The target is an Actinomycetes ribosomal RNA adenine methylase transferase N-terminal domain-containing protein: MLPHARTGVHVLSAHAVIRRLIRSSGVGPDDLVIDFGAGPGTITAPLAATGARVLAVERDVAFVHRLTRRFADQPLVKVVHADLRTVPLPGRDFSVVANIPFALSTVLLRRLLNRRRRSLAAADLVVEWGFAQRIVAARTPETAKWSEKYELRVAGRIRRTDFRPVPRVDSAHLVIRRRGRE

The starting binder is a nanobody, numbered sequentially rather than by an antibody scheme: QVQLQESGGGLVQAGGSLKLSCTASGLDIDDYDMGWFRQIARKKREFVASISNDEGYTNYLDSVKGRFIISRDDAKNTLYLQMNSLKPEDTAVYYCAANNLGFFLSPWEDDIYWGQGTQVTVSS

The two are predicted to dock like this:
């Protein structure tokens, strides 16, 4: 595998893990779902098969070109050339299913969970195991505040060998669900 | 039904200023990213500026950056565009737009509400 490994990109290769993420998300027709850091479209493709509107967000221009070609005939999939650190988030309800670069996990969670509008309905994220454990433990003021507005849990462990290239540590399937409003 | 109504257009000399307003009915702009687009005759509608529905992030067309200021007053359900240092090339019909997916994120045309437009003419 050529130099994509040097950018911190680890593509989820285990189909059973991908299927579990999609099933856990419960997305279907009438839903908007975002695949942050879409890469080659490994998660984007099965999300599209649910009938949801899918925004595939990717910063790397080579992946953007590849995604655009792959999904050209799928009008419910839109490819967004953008940085997940700064891309505006929807005002309407949306879900997230994503295998994000691990270095960006904290910034993405802050963007999703610190919003005044709680338009994030659900997230199913692949993050580092230790990171997920710290998030669900809710031992800081910030994570405690998140746990008041969102249910946070680890749904499972993902072995480092389920990725290419292999990351240094195992990952977690982190599940986030909005608690009832009002 | 959603309506976006622009006002504040007109004729101005180069170097002058105008302030556009867009008042919404049938939607609460607090739930929407708001934006301004413009259309010069015989050309495609061009993005000018946007302001997000949370945190107030703004984005501008490069040629207007530093001259135009987008703002929103969600309590009045109104979007503004302060246009300073106007140039003849800014002459266009200006459209207000609302999008609850964000203009940056939403390529689906049916997710955008458009105003009727207001003419801005900058004489040399």
């Amino acid at each position: 595998m050529l130099p994509h490994a040097r950018t911190g990109v680890h593509v989820l290769s285990a189909h059973a893990v991908i299927r579990r993420l999609i099933r856990s998300s419960g997305v279907g027709p009438d839903d908007l779902v975002i695949d942050f850091g879409a890469g080659p479209g490994t998660i984007t493709a099965p999300l599209a098969a649910t009938g949801a509107r899918v925004l595939a967000v990717e910063r790397d221009v080579a992946f953007v070109h590849r995604l655009t070609r792959r999904f050209a005939d799928q009008p419910l999939v839109k490819v967004v050339h953008a940085d997940l650190r700064t891309v505006p988030l929807p005002g309407r309800d949306f879900s997230v299913v994503a295998n994000i670069p691990f270095a960006l996990s904290t910034v993405l969670l802050r963007r999703l969970l610190n919003r005044r509008r709680r338009s994030l309905a659900a997230a199913d994220l692949v993050v580092e195991w230790g990171f997920a454990q710290r998030i669900v433990a809710a031992r800081t003021p910030e994570t405690a505040k998140w746990s008041e507005k969102y249910e946070l849990r680890v749904a499972g462990r993902i072995r480092r060998t389920d990725f290419r290239p292999v990351p240094r540590v195992d990952s977690a399937h982190l599940v986030i669900r909005r608690r009832g409003r009002e | 039904q959603v309506q976006l109504q622009e006002s504040g257009g007109g004729l101005v000399q180069a170097g002058g200023s105008l302030k556009l307003s867009c008042t919404a009915s049938g939607l609460d702009i607090d739930d929407y990213d708001m934006g301004w687009f413009r259309q010069i005759a015989r050309k495609k509608r061009e993005f000018v500026a946007s302001i997000s529905n949370d945190e107030g992030y703004t984005n501008y067309l490069d040629s207007v950056k530093g001259r135009f200021i987008i703002s929103r007053d969600d309590a009045k359900n109104t979007l503004y565009l302060q246009m300073n240092s106007l140039k003849p090339e800014d002459t266009a019909v200006y459209y207000c737009a609302a999008n609850n997916l964000g203009f940056f994120l939403s390529p689906w045309e049916d997710d955008i509400y458009w105003g009727q437009g207001t003419q801005v003419t900058v004489s040399s």

The site includes hydrophobic residues on the target's strands (L32, I34, L55, V57, V80), a loop stretch from T86 to R92, and the positively charged R53, K78, R111, R115 and R117. At the start, binder D30, D31 and D54 form salt bridges with target arginines 115 to 117. The binder's CDR3 lies against the loop and strands, with its D110 and D111 pairing with target R53. Every structure and binding outcome here is computed rather than measured. Each trial is compared with the reference, the best design so far.

Trial 1 replaces N with F at position 53, in CDR2, and the variant's predicted engagement with the target fades. Binder N53 rests against target R117 and makes a backbone hydrogen bond to it. The variant cannot be placed reliably, so contacts do not explain the loss. The starting design remains the reference.

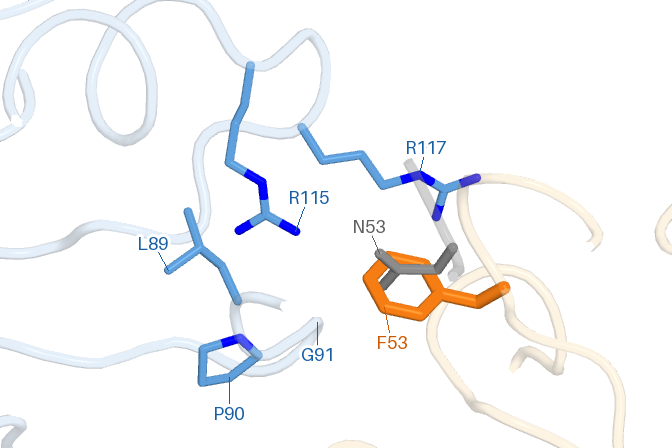
N to F at position 53, with the old side chain gray, the new one orange, and target residues including P90, G91 and R117 blue. Dashes in these pictures mark polar contacts in a single prediction; some don't hold up in repeat predictions, and the text doesn't count them.

Trial 2 combines D to L at position 33, D to W at 54, F to Y at 104 and W to Y at 108. With these introduced, predicted affinity falls sharply. In the reference, binder D54 pairs with target R115, binder F104 and, marginally, D33 meet target P88, and binder W108 lies across target L32, R53, L55, L76 and K78. No dependable complex emerges, and no single replacement can be blamed.

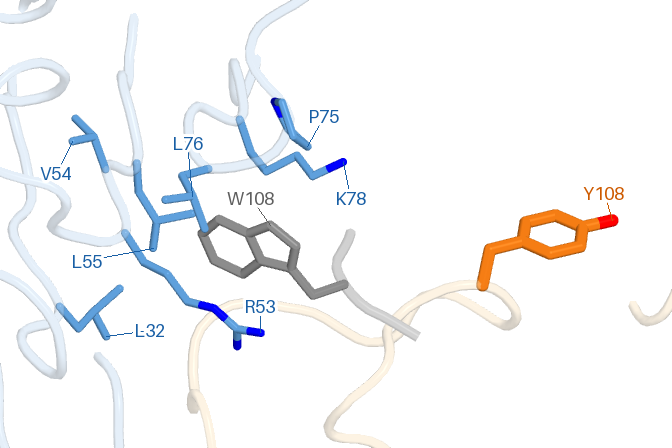
W to Y at position 108, overlaid on the reference pose, with target L32, R53, L55 and K78.

Trial 3 makes N to F at position 53, G to M at 102 and F to L at 103. Once they are introduced, the modelled interaction strengthens, and all three are carried forward. Binder G102 and F103 have no stable contacts, whereas M102 reaches target I34, L55, V57, V80, V87 and P90, and L103 meets target P88. Binder F53 lies against target P90, G91 and R117. Since F53 alone loses, the CDR3 pair probably matters, plausibly because flexible, nonpolar methionine covers a hydrophobic patch that glycine cannot reach.

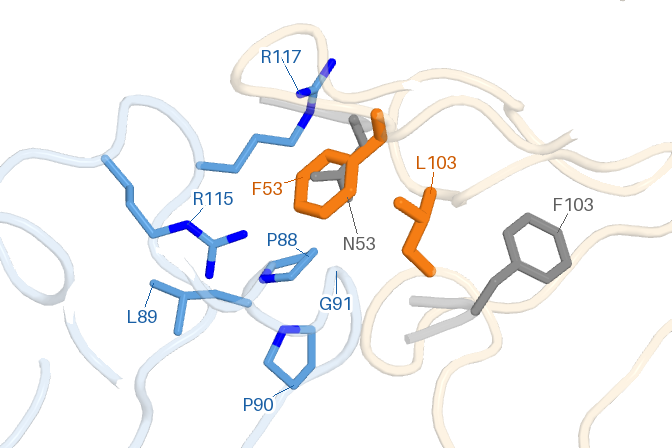
N to F at position 53 and F to L at 103, with target P88, P90, G91 and R117.

Trial 4 makes F to K at position 53, M to Y at 102 and S to D at 106. Predicted engagement fades greatly, leaving no trustworthy pose. Reference S106 touches target K78 and hydrogen bonds to the target's V79 backbone. Any of the three could be responsible, since lysine puts a charge where a ring packs, tyrosine is stiffer than methionine, and aspartate lacks serine's hydroxyl donor.

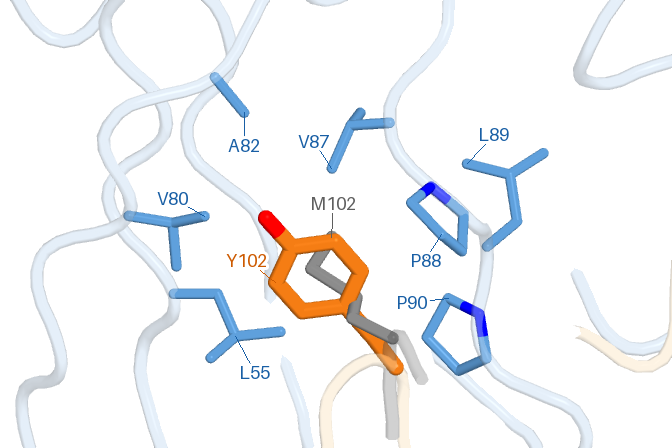
M to Y at position 102, with target L55, V80, V87 and P90.

Trial 5 makes E to D at position 55, M to R at 102, L to S at 105 and D to R at 111. With these introduced, computed affinity falls steeply, and placement is uncertain. Binder E55 pairs with target R111, binder L105 touches target V80, and binder D111 pairs with target R53 and R92. Arginine probably suits neither the hydrophobic patch nor those positive partners, though neither effect is isolated.

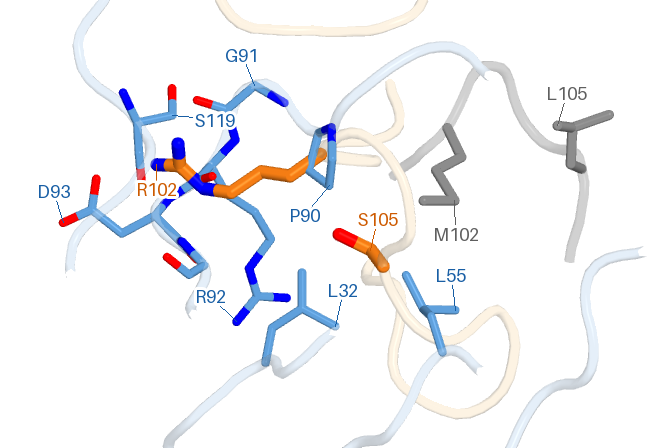
M to R at position 102 and L to S at 105, overlaid on the reference pose, with target L32, L55, P90 and R92.

Trial 6 tests E to D at position 55 alone. Once it is introduced, the predicted interaction weakens. The salt bridge to target R111 disappears, as does binder D30's bridge to target R117. Aspartate keeps the charge but is one carbon shorter, which suggests that reach matters here.

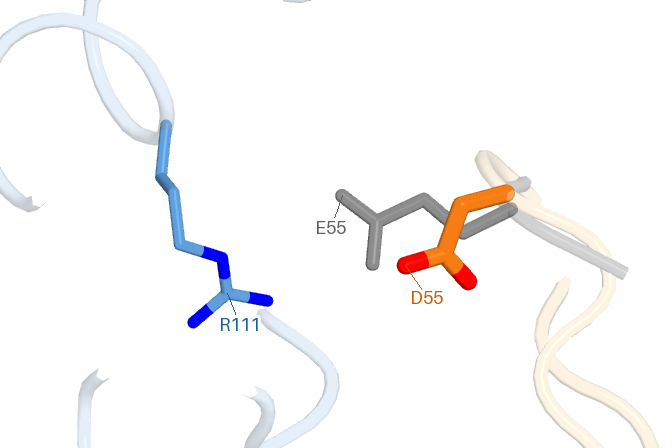
E to D at position 55, with target R111.

Trial 7 makes D to W at position 31 and D to Q at 111. Predicted engagement fades severely, and no settled pose is found. Binder D31 pairs with target R117, and binder D111 with target R53 and R92, so the likely cost is removing acids from an arginine-rich interface.

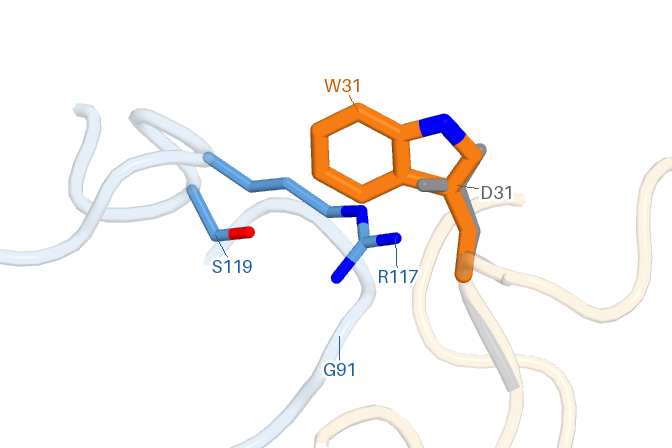
D to W at position 31, overlaid on the reference pose, with target G91, R117 and S119.

In trial 8, with D to S introduced at position 30, predicted affinity holds about steady, and the reference stays. Binder D30's salt bridge and backbone hydrogen bond to target R117 give way to a glancing contact. This acid seems dispensable, perhaps because binder D31 also pairs with that arginine.

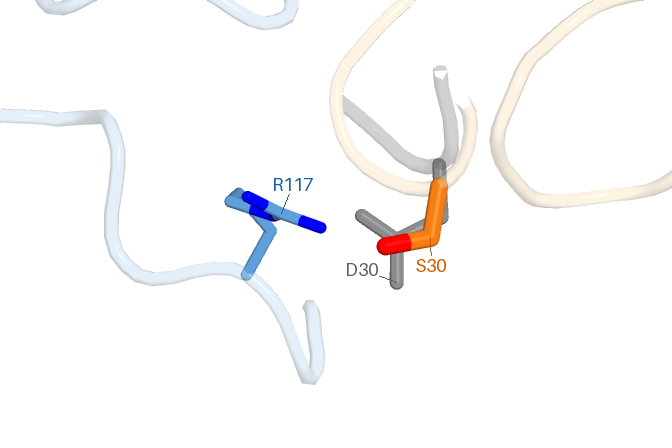
D to S at position 30, with target R117.

Trial 9 makes D to L at position 30, Y to R at 57, L to W at 105 and S to D at 106. Once they are introduced, the modelled interaction weakens greatly. Reference Y57 only grazes target T86 and P88, while binder L105 and S106 sit along target K78 to V80. Bulk and charge may disturb that strand contact, but there is no reliable structure to confirm it.

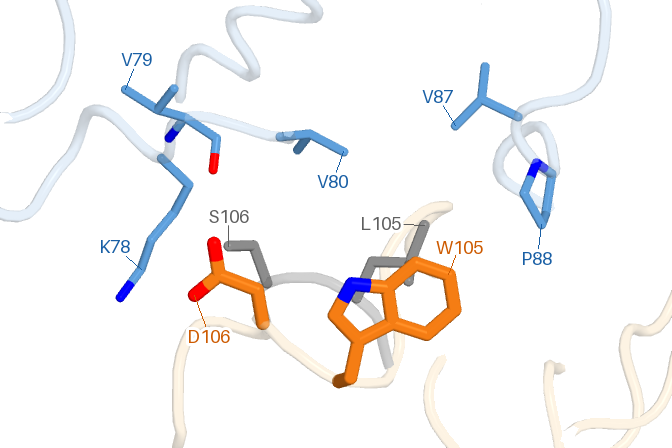
L to W at position 105 and S to D at 106, overlaid on the reference pose, with target K78, V79 and V80.

Trial 10 makes E to D at position 55 and N to D at 100, and predicted engagement fades. Binder D100 keeps asparagine's contacts with target G91 and R92 and adds a salt bridge and backbone hydrogen bond to the latter. However, the bridges lost in trial 6 vanish again, apparently outweighing any gain.

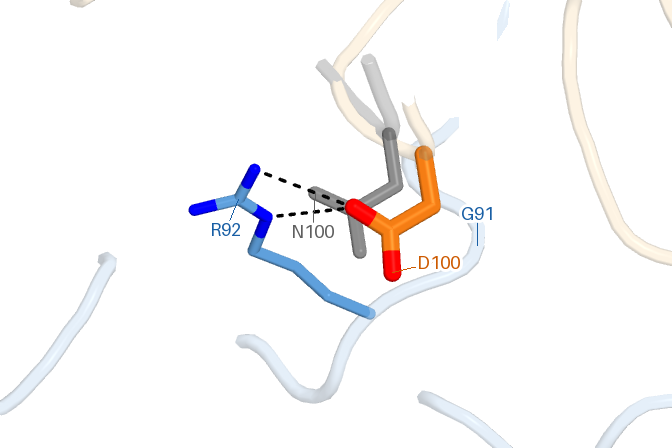
N to D at position 100, with target G91 and R92.

In trial 11, with S to L introduced at position 106, computed affinity falls. Leucine reaches target L55 but gives up target K78 and V79. Binder L105 shifts from target V80 to P88, and binder D30 loses its bridge to target R117. Leucine may be too large to fit without moving the loop.

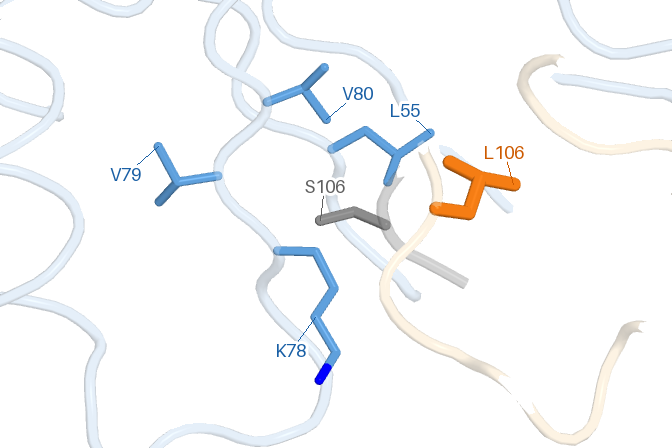
S to L at position 106, with target L55, K78, V79 and V80.

Trial 12 tests N to D at position 100 alone. Once it is introduced, the predicted interaction strengthens, and this becomes the reference. Aspartate has nearly asparagine's shape, preserving the packing and the backbone hydrogen bond with target G91 while adding a salt bridge to target R92. That charge pairing is the likely benefit, although binder Y57 also gains a hydrogen bond to the target's T86 backbone.

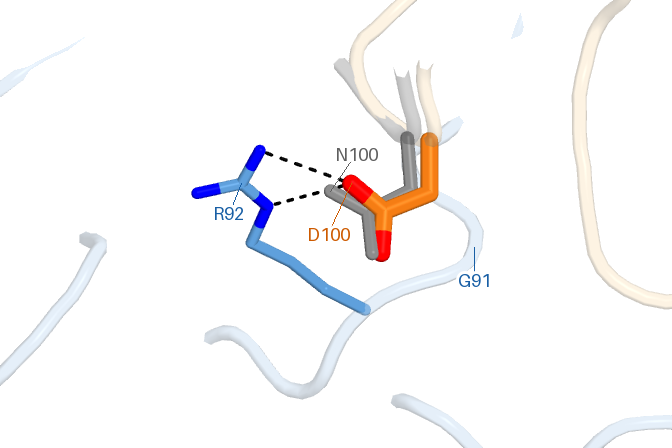
N to D at position 100, beside target G91 and R92.

Trial 13 makes D to S at position 30, D to G at 33, S to V at 106 and E to T at 109. Predicted engagement intensifies, and all four are kept. Binder V106 trades the hydrogen bond to target V79 for packing against target L55 while retaining K78. Binder M102 and P107 gain target P88 and K78 respectively, while binder Y57 and L101 lose contacts. The other replaced positions touch little or nothing, so compact valine is a plausible but unproven cause.

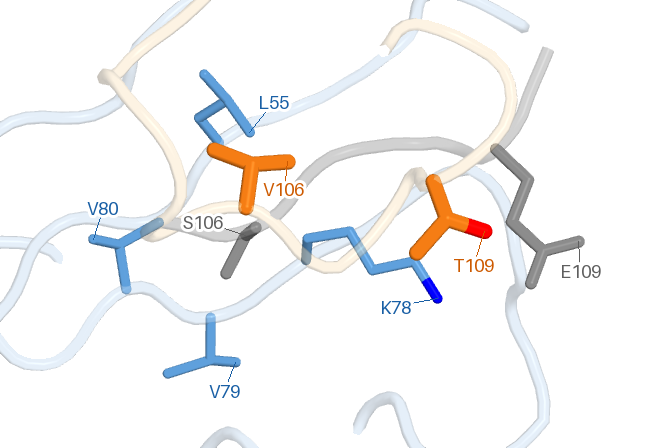
S to V at position 106 and E to T at 109, with target L55 and K78 to V80.

Trial 14 makes D to N at position 31, E to Y at 55 and D to G at 111. With these introduced, predicted affinity falls. Salt bridges to target R117 and R111 become hydrogen bonds, and binder G111 merely brushes target R92. Binder D110 picks up target R53, but this apparently fails to offset the lost charge pairs.

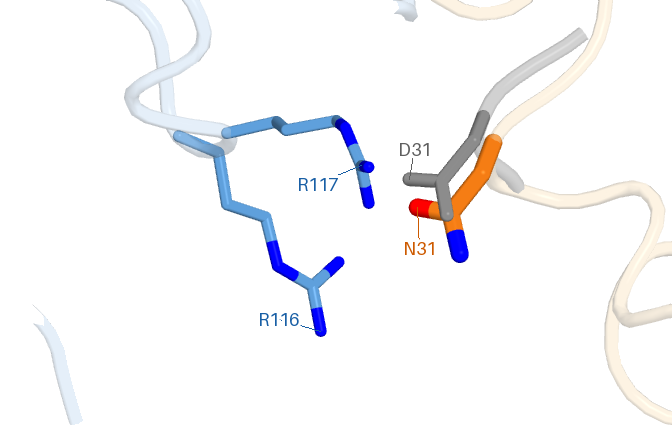
D to N at position 31, with target R116 and R117.

Trial 15 makes F to H at position 53, V to F at 106 and W to V at 108. Once they are introduced, the modelled interaction weakens drastically. Reference F53 lies against target P90, G91 and R115, while binder V106 and W108 share target L55 and K78. Phenylalanine could crowd position 106, as leucine seems to, but without a credible pose the cause stays open.

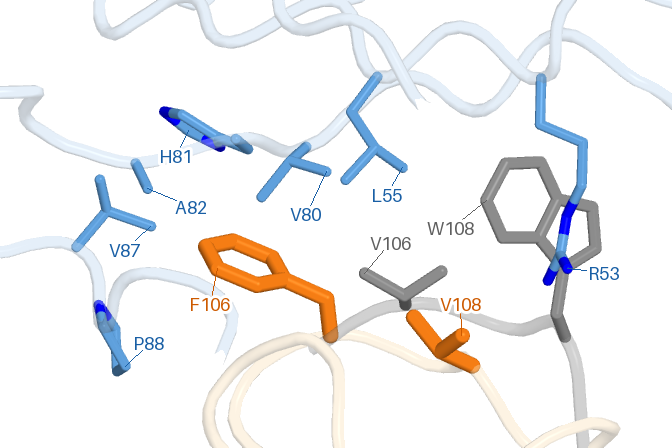
V to F at position 106 and W to V at 108, overlaid on the reference pose, with target R53, L55 and V80.

Trial 16 makes W to Q at position 108 and D to E at 110. Predicted engagement intensifies, and both enter the reference. Tryptophan's broad packing and hydrogen bond to the target's P75 backbone give way to a backbone hydrogen bond with target K78. Binder P107 moves from target K78 to V79, binder L105 leaves target V80, and neither acid at 110 holds a contact. The contacts do not readily explain this gain.

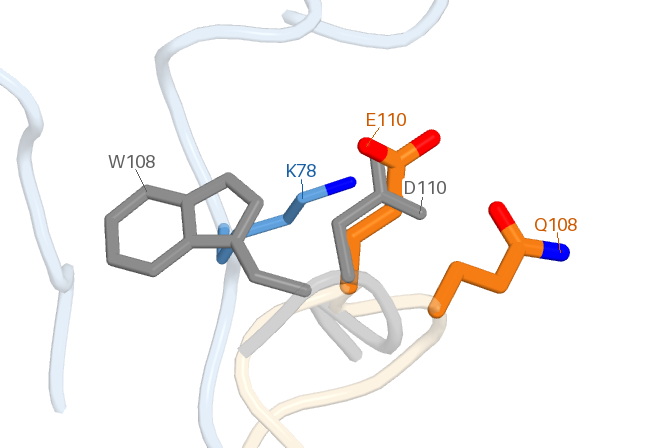
W to Q at position 108 and D to E at 110, with the earlier binder overlaid on the variant's pose, beside target K78.

In trial 17, with L to Y introduced at position 103, predicted affinity falls sharply, and the binder's placement becomes unreliable. Leucine rests on target P88. A larger, rigid ring may fit poorly there, consistent with the original phenylalanine making no lasting contact.

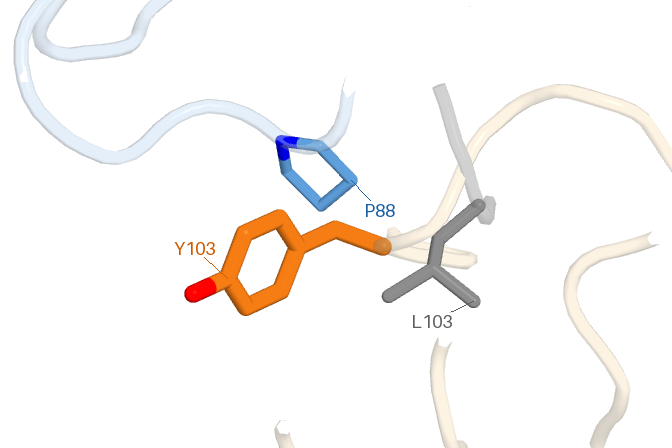
L to Y at position 103, overlaid on the reference pose, with target P88.

The best design comes from trial 16, has a confidently modelled interface, and is predicted to bind far better than the start: QVQLQESGGGLVQAGGSLKLSCTASGLDISDYGMGWFRQIARKKREFVASISFDEGYTNYLDSVKGRFIISRDDAKNTLYLQMNSLKPEDTAVYYCAANDLMLFLVPQTEDIYWGQGTQVTVSS

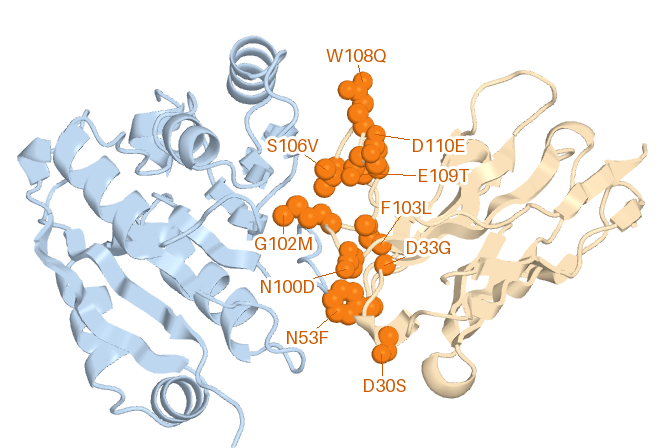
The final complex, with the target pale blue, the binder pale orange, and side chains that differ from the start as orange spheres.

The predictions favor a binder that combines well-fitted nonpolar side chains with acids facing the target's arginines. Binder M102 covers the hydrophobic patch, binder F53 and L103 rest on the target's P88 to G91 loop, and binder V106 meets target L55 and K78, though each of these arrives alongside other replacements. Among the acids, single replacements support binder D100 opposite target R92 and the longer reach of binder E55 toward target R111. Combined replacements suggest keeping binder D31 for target R117, D54 for target R115, and D111 for target R53 and R92. Binder position 30 needs no acid, and 108 need not be aromatic. The predictions argue against shortening E55, placing leucine at 106 or tyrosine at 103 and, less directly, removing the paired acids or putting a charged or aromatic side chain at 102.